The binder covered a patch on the U6 snRNA-associated Sm-like protein LSm6 from Colletotrichum where a helical stretch near the N-terminus lies beside a strand near the C-terminus. The surface mixes hydrophobic side chains, exposed backbone and a few charges.

Target sequence: MENGNISQGEGKDPSSFLSDIIGNPVTVKLNSGVVYKGELQSVDGYMNIALEKTEEYVNGVKRRAYGDAFVRGNNVMYISADS

The starting design was a helical minibinder of 94 residues: SDEALDQVEEKLEAVAEVIEGASEKEKKIMKKILKKAEKALKIVKKEASKKNIKKALKILNKAIDIVEASKGHPEIQLVFALPLHMLKKFLKNN

Predicted structure:
Amino acid sequence: MENGNISQGEGKDPSSFLSDIIGNPVTVKLNSGVVYKGELQSVDGYMNIALEKTEEYVNGVKRRAYGDAFVRGNNVMYISADS
Amino acid sequence: SDEALDQVEEKLEAVAEVIEGASEKEKKIMKKILKKAEKALKIVKKEASKKNIKKALKILNKAIDIVEASKGHPEIQLVFALPLHMLKKFLKNN
């Protein structure tokens, strides 16, 4: 668990829910409707998200594969588990 | 209403759609969390007074407690992390 970066909102800040999920596959839907599927690499105290092995989907069709992707929290509609 | 609160509302609506695809057990838990988050949002959308913020934060923290008690259900933690974070940040900054 990373200290110092979350000095405010200490304790049960919802961004901390995701620390145990790092390394797992997730789906991230953006406000634009674009979907990223990748492995959760990090989440900061502002809910900015780093993914690795990332694939971009538009209208259910894979558009491209990325290595690392960085997604700003305000662009995220939701995050869900990828089974 | 504040644009930040409208964004939280939009994300909670998206969560409601995700909930409908969850298992029956998880859906029951997720609906409980969503109901509390929506109640907290409704209170401050009416007026973001100091009294209403305090009331909404109390309700939101109960929703957060339910998410924390759901360890072993990463779907619950993933889907609620963003909207609960945004709402809590709004309440703590106002």

All structures and outcomes here were computed, and none has been checked by experiment. Each variant was built on the working design, the best one up to that point, and compared with it.

## Variant 1: position 88

In our computational screen, Lys88Tyr was predicted to strengthen binding. The lysine, on binder helix 4, had only grazed target Lys12 and Pro14. Tyrosine packed against both and against target Asp13, while binder Leu84 gained contact with target Phe17. A flat ring probably suited the proline surface better than a flexible, charged chain. Tyr88 was carried forward.

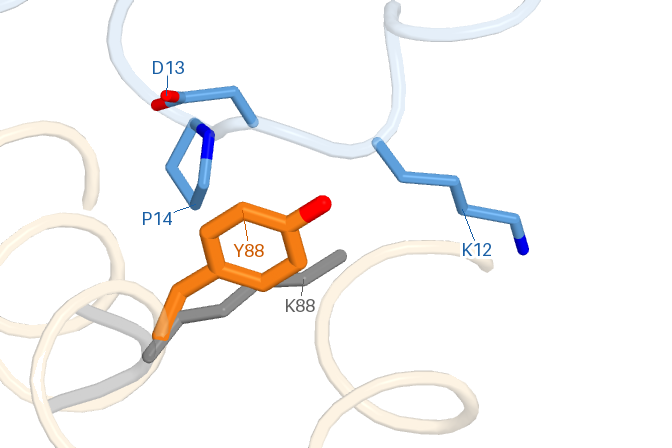
Lys88Tyr beside target Lys12, Asp13 and Pro14, with the old side chain in gray, the new one in orange and target residues in blue. Dashes in these pictures mark polar contacts in a single prediction; the description keeps to bonds found in a majority of the models.

## Variant 2: position 81

Ala81Ser left predicted binding about where it was. Serine touched the same target residues as alanine, Phe17, Leu18 and Met47, suggesting that this hydrophobic spot under helix 4 could tolerate a small hydroxyl group. The working design kept alanine.

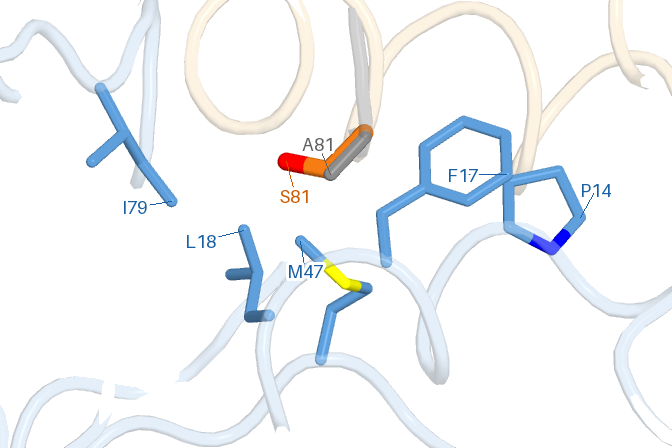
Ala81Ser near target Phe17, Leu18 and Met47.

## Variant 3: positions 68 and 82

Modelled binding strength was higher for Glu68Lys/Leu82Ile than for the working design. On helix 3, Lys68 kept the glutamate's contact with target Phe17 and added a hydrogen bond to the backbone of target Gly11. On helix 4, Ile82 still packed against target Met47 and Val76 and also reached target Ile79.

Elsewhere, binder Ala14 gained target Tyr78, binder Ala81 lost target Phe17 and Met47, and binder His85 traded a hydrogen bond with target Asp13 for one with the backbone of target Gly45. Either replacement could have supplied the benefit, and both were kept.

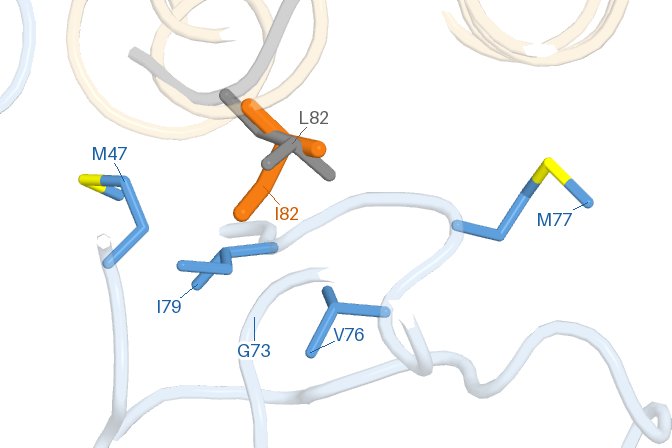
Leu82Ile near target Met47, Val76 and Ile79.

## Variant 4: positions 18, 78 and 88

With Val18Ala/Leu78Met/Tyr88Asp, the binder was expected to bind far less strongly. No reliable bound arrangement emerged, leaving only the old contacts to interpret. Binder Val18 had touched target Tyr78, and binder Leu78 had nestled among target Leu18, Ile21, Val26, Ile79, Ser80 and Ala81. The variant also swapped the ring at 88 for a negative charge near target Asp13. Any of these changes could have mattered, and none was kept.

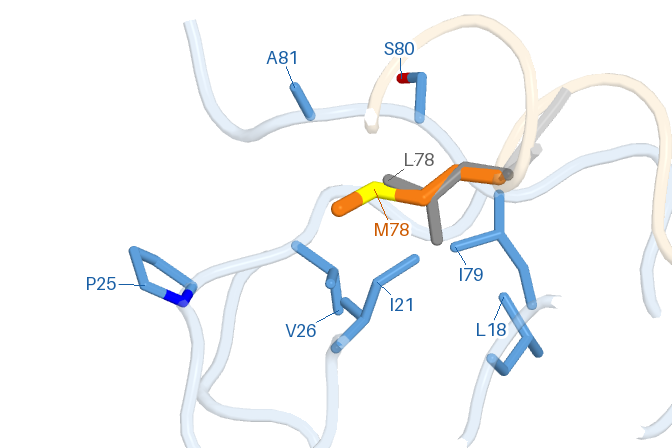
Leu78Met among target Leu18, Ile21, Val26 and Ile79.

## Variant 5: positions 65 and 81

Asp65Tyr/Ala81Phe was predicted to bind less avidly than the working design, and was dropped. Asp65, on helix 3, had formed a salt bridge with target Lys12, whereas tyrosine found no stable partner. Phe81 reached beyond target Leu18 to Pro14, Phe17, Val43 and Met47, and binder Met86 also met target Met47. However, binder Leu84 lost target Pro14, and binder His85 lost target Gly45 and Tyr46. The ring may have displaced helix 4, though the missing salt bridge could also explain the decline.

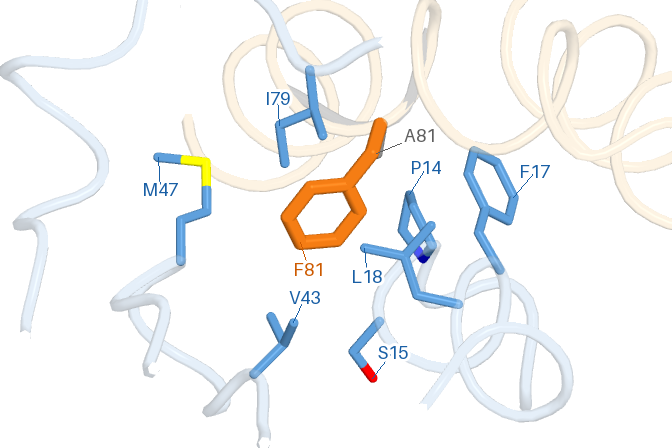
Ala81Phe near target Pro14, Phe17, Leu18, Val43 and Met47.

## Variant 6: positions 18, 64 and 78

Val18Ile/Ile64Val/Leu78Lys was predicted to weaken binding greatly, and gave no dependable pose. Binder Val18 had rested on target Tyr78, and binder Ile64 on target Pro14 and Phe17. Their replacements were chemically mild, while Lys78 brought a charge to the leucine's hydrophobic pocket. That makes it the likeliest culprit, although it was not tested alone. The variant was discarded.

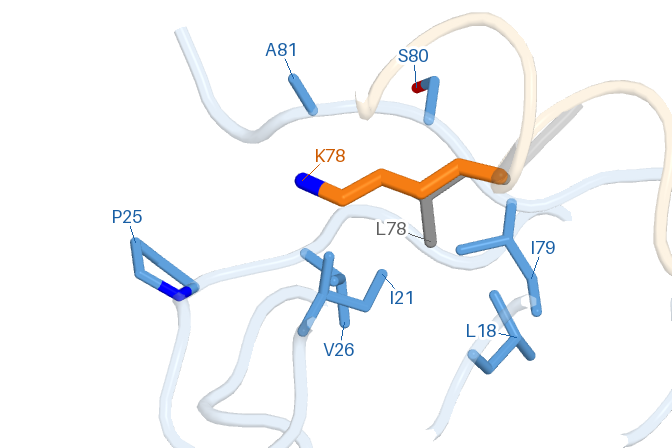
Leu78Lys among target Leu18, Ile21, Val26 and Ile79.

## Variant 7: positions 10, 11 and 78

Glu10Asp/Lys11Glu/Leu78Phe sharply reduced predicted binding, again without a trustworthy pose, and was set aside. On helix 1, Glu10 and Lys11 had packed against target Met77, with the lysine also hydrogen bonding to target Asn31 and the backbone of target Val76. Glutamate cannot donate those bonds, and phenylalanine may have been too bulky for the pocket at binder position 78. Their separate effects remained unknown.

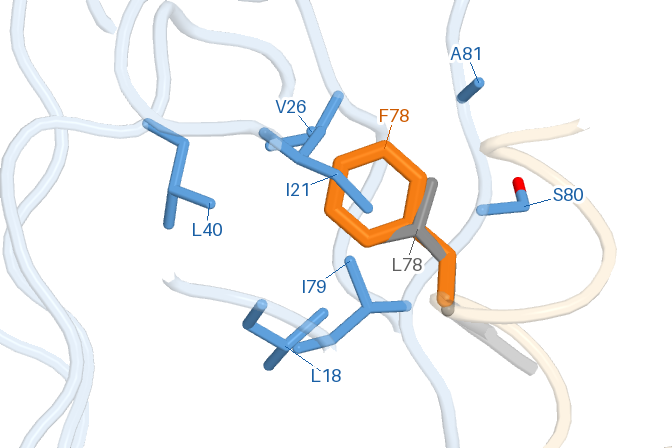
Leu78Phe among target Leu18, Ile21, Val26 and Ile79.

## Variant 8: position 85

Computed binding strength for His85Phe was lower than for the working design. Both rings packed against target Pro14, Ser15, Tyr46 and Met47, but phenylalanine could only lean on target Gly45, whose backbone the histidine had hydrogen bonded. Losing that bond may have cost something in this setting. Histidine stayed.

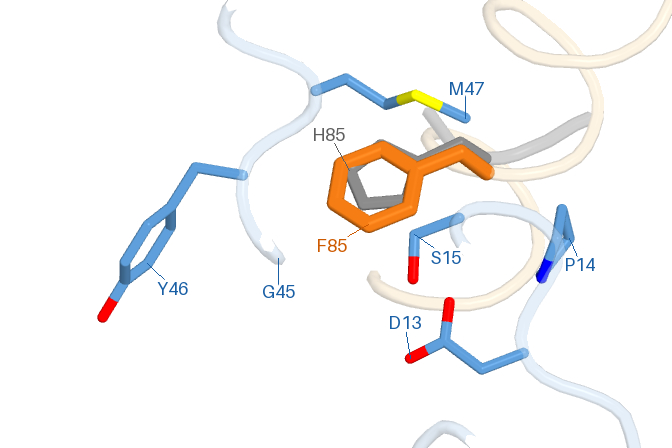
His85Phe near target Pro14, Gly45, Tyr46 and Met47.

## Variant 9: positions 75, 81 and 85

Once edited by Glu75Asn/Ala81Ser/His85Phe, the binder was expected to bind more strongly. Asn75, on helix 4, kept the glutamate's hydrogen bond to the backbone of target Ala81 and packed on that residue instead of target Ser80, which binder Val79 now touched. Binder Ser81 retained contact with target Leu18, and Phe85 sat as in the previous variant.

On their own, Ala81Ser had been neutral in an earlier design and Phe85 unfavorable. This hints at Asn75 or a combined effect, though the modest contact changes did not settle it. All three were carried forward.

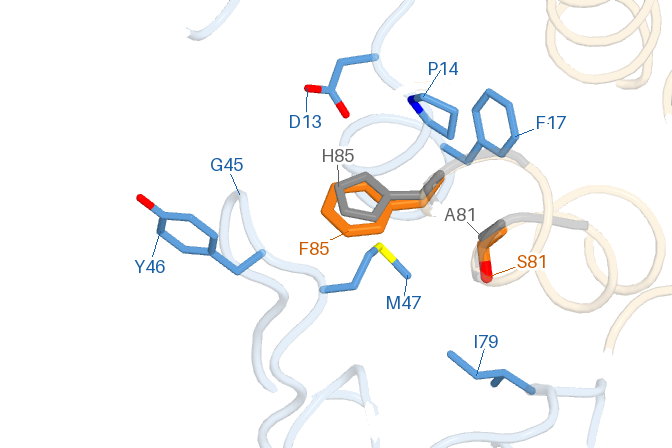
His85Phe and Ala81Ser near target Pro14, Phe17, Gly45, Tyr46 and Met47.

## Variant 10: position 77

The Gln77Trp variant was predicted to bind far less avidly than the working design. The glutamine, on helix 4, had lightly brushed target Phe17, Leu18 and Ile21, while tryptophan packed only on Ile21. Its large, rigid ring may have fitted poorly, but the contacts did not account for so steep a drop. It was not kept.

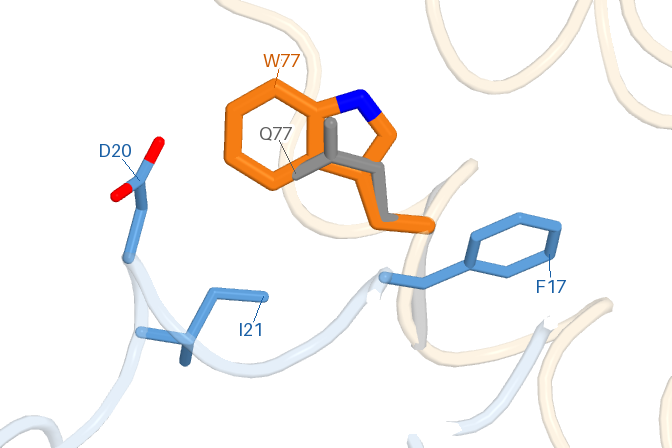
Gln77Trp near target Phe17, Asp20 and Ile21.

## Variant 11: position 85

Phe85Tyr was predicted to leave binding essentially unchanged. Tyrosine preserved the packing on target Pro14, Ser15, Tyr46 and Met47 and restored a hydrogen bond to the backbone of target Gly45. That bond apparently offered no net advantage here, so phenylalanine remained.

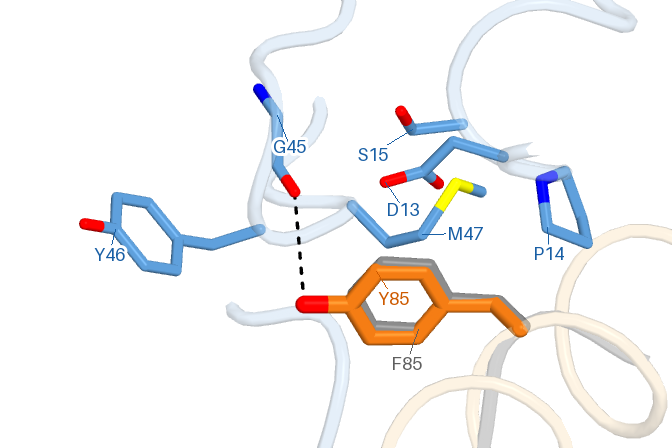
Phe85Tyr near target Pro14, Gly45, Tyr46 and Met47.

## Variant 12: position 81

Ser81Leu weakened modelled binding. Leucine added target Phe17, Val43 and Met47 to the serine's contact with target Leu18. Binder Lys71 and Gln77 also reached target Asp20, and Gln77 settled on target Phe17. Yet binder Glu10, Ala14 and Ile64 lost their packing on target Met77, Tyr78 and Phe17, respectively. As with phenylalanine, bulk here seemed to gain local contact by shifting the rest of the binder. Serine stayed.

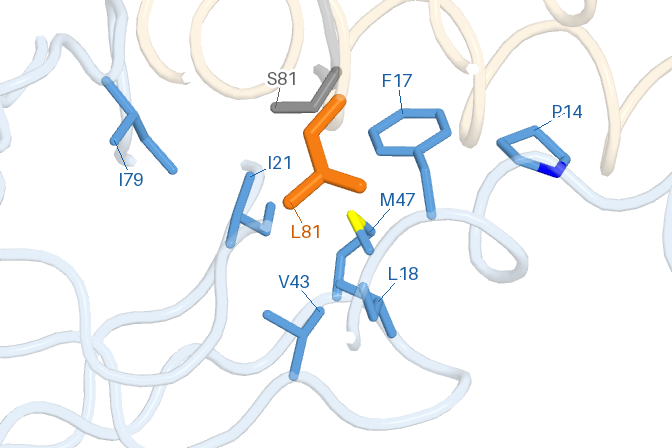
Ser81Leu near target Phe17, Leu18, Val43 and Met47.

## Variant 13: positions 7, 21 and 77

Predicted binding strength rose with Gln7Glu/Gly21Glu/Gln77Leu. On helix 1, Glu7 came just within reach of target Asn31 and Asn74, and Glu21, like the glycine, made no lasting target contact. Leu77 turned the glutamine's glancing contacts with target Phe17 and Ile21 into firm packing. A medium-sized hydrophobic side chain plausibly fitted where tryptophan had not, but replacing a glycine could also have steadied helix 1. All three joined the working design.

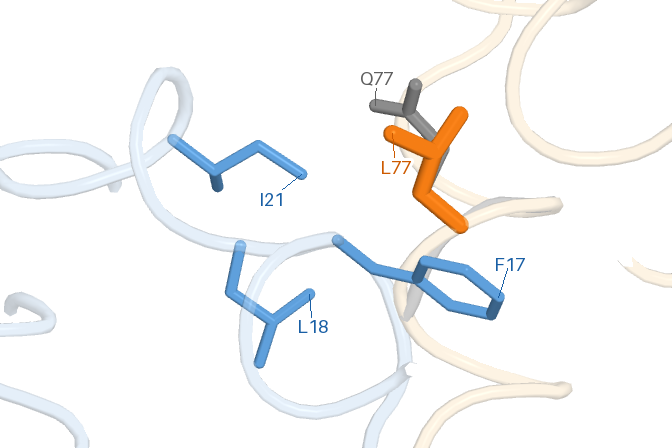
Gln77Leu near target Phe17, Leu18 and Ile21.

## Variant 14: positions 14 and 80

With Ala14Val/Phe80Tyr, the binder was expected to bind much less strongly. Val14 touched target Met77 and Tyr78 as alanine had, and binder Tyr80, like phenylalanine, only skimmed target Phe17. Binder Glu10 lost target Met77. Valine may have crowded helix 1, or the new hydroxyl may have disturbed the binder's own packing, but the contacts left the size of the loss unexplained. Neither was kept.

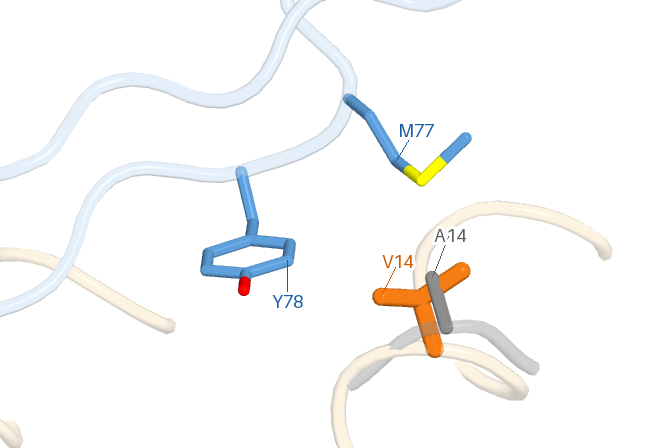
Ala14Val beside target Met77 and Tyr78.

## Variant 15: position 61

The Asn61Tyr variant was predicted to bind about as well as the working design. Tyrosine, on helix 3, packed against target Lys12, which asparagine had scarcely reached. Covering a flexible surface lysine probably offered little, and asparagine was retained.

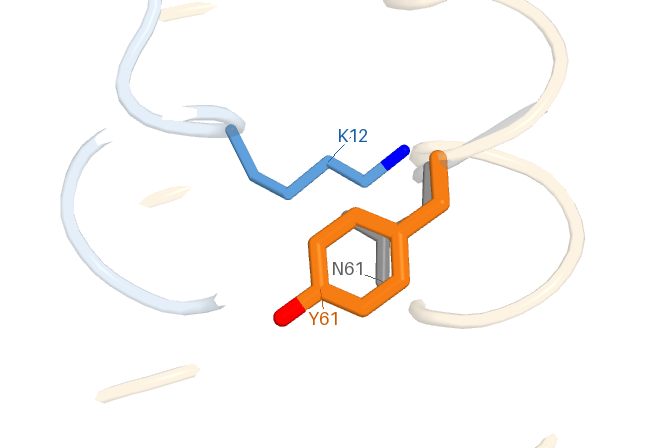
Asn61Tyr beside target Lys12.

## Variant 16: position 80

Phe80Pro was predicted to weaken binding. The faint contact with target Phe17 vanished, binder Leu84 also lost that residue, and binder Tyr88 lost a hydrogen bond to the backbone of target Gly9. Proline cannot donate a backbone hydrogen bond and may have distorted helix 4. Phenylalanine stayed.

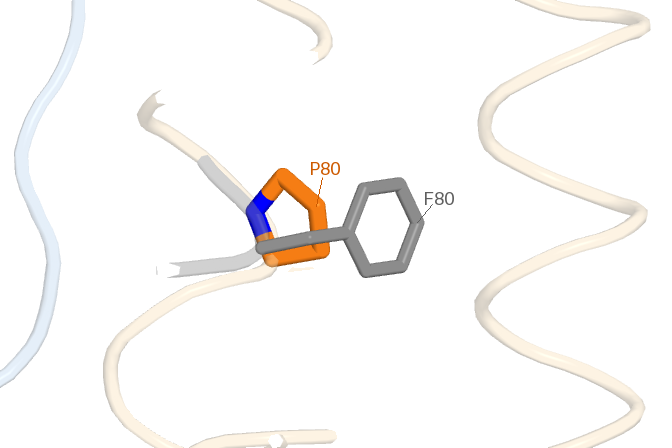
Phe80Pro, with no target residue close enough to be drawn.

## Variant 17: positions 10, 74 and 80

Glu10Met/Pro74Glu/Phe80Ile caused a large fall in predicted binding and yielded no convincing complex. Binder Glu10 had packed on target Met77, while binder Pro74 and Phe80 had only brushed target Ile21 and Phe17. The latter two may have helped shape or support helix 4, but the cause could not be isolated. The variant was dropped.

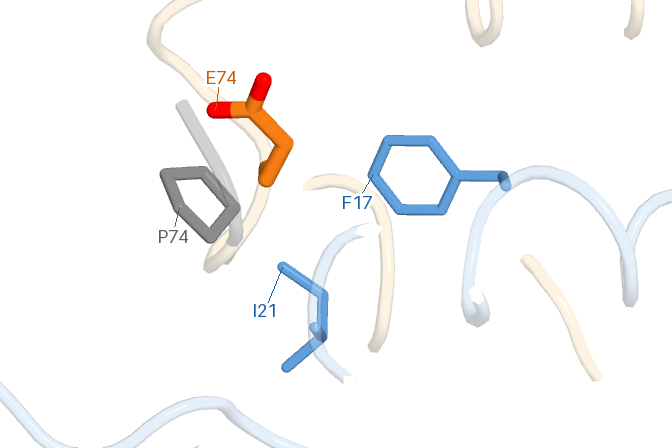
Pro74Glu near target Phe17 and Ile21.

## What this target wants

The best design was variant 13, predicted to bind far better than the start, with a confidently modelled interface. It carried Gln7Glu, Gly21Glu, Glu68Lys, Glu75Asn, Gln77Leu, Ala81Ser, Leu82Ile, His85Phe and Lys88Tyr.

Final sequence: SDEALDEVEEKLEAVAEVIEEASEKEKKIMKKILKKAEKALKIVKKEASKKNIKKALKILNKAIDIVKASKGHPNILLVFSIPLFMLYKFLKNN

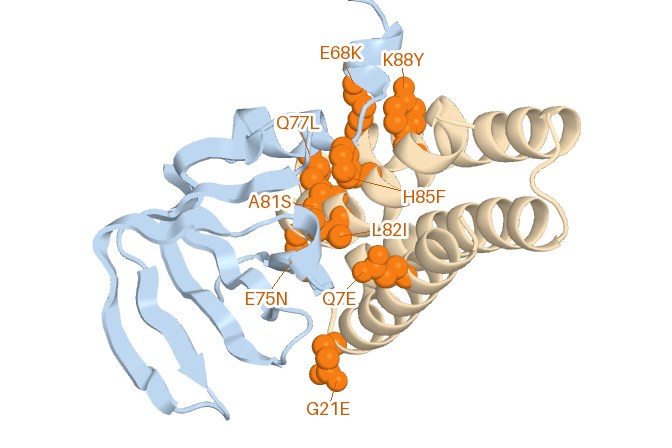
The final complex, with the target in pale blue, the binder in pale orange and side chains that differ from the start as orange spheres.

The predictions favor an interface built around binder helix 4. Leu78 filled the hydrophobic pocket, and every variant replacing it fared far worse, though always alongside other changes. Around it, the preferred design had medium-sized hydrophobic side chains at 77, 82 and 84, a backbone hydrogen bond from Val79 to target Ile79, and Asn75 bonded to the backbone of target Ala81. The predictions also favor a small residue at binder position 81 and rings at 85 and 88, against target Pro14. Tyr88 was the only gain traced to a single replacement, while the preferred ring at 85 depended on context.

On the flanks, they favor keeping binder Glu10, Lys11, Ala14 and Val18 against the target strand around Met77 and Tyr78, and binder Ile64 and Val67 on target Phe17. Polar contacts completed the rim: binder Lys68 bonded to the backbone of target Gly11, and binder Asp65, Lys71 and Lys89 formed salt bridges with target Lys12, Asp20 and Asp13, respectively.

The predictions argue against bulk at binder position 81, tryptophan at 77 and proline at 80, and suggest leaving Phe80 alone even though it hardly met the target. Extra contact did not reliably improve predicted binding, particularly when it loosened the fit elsewhere.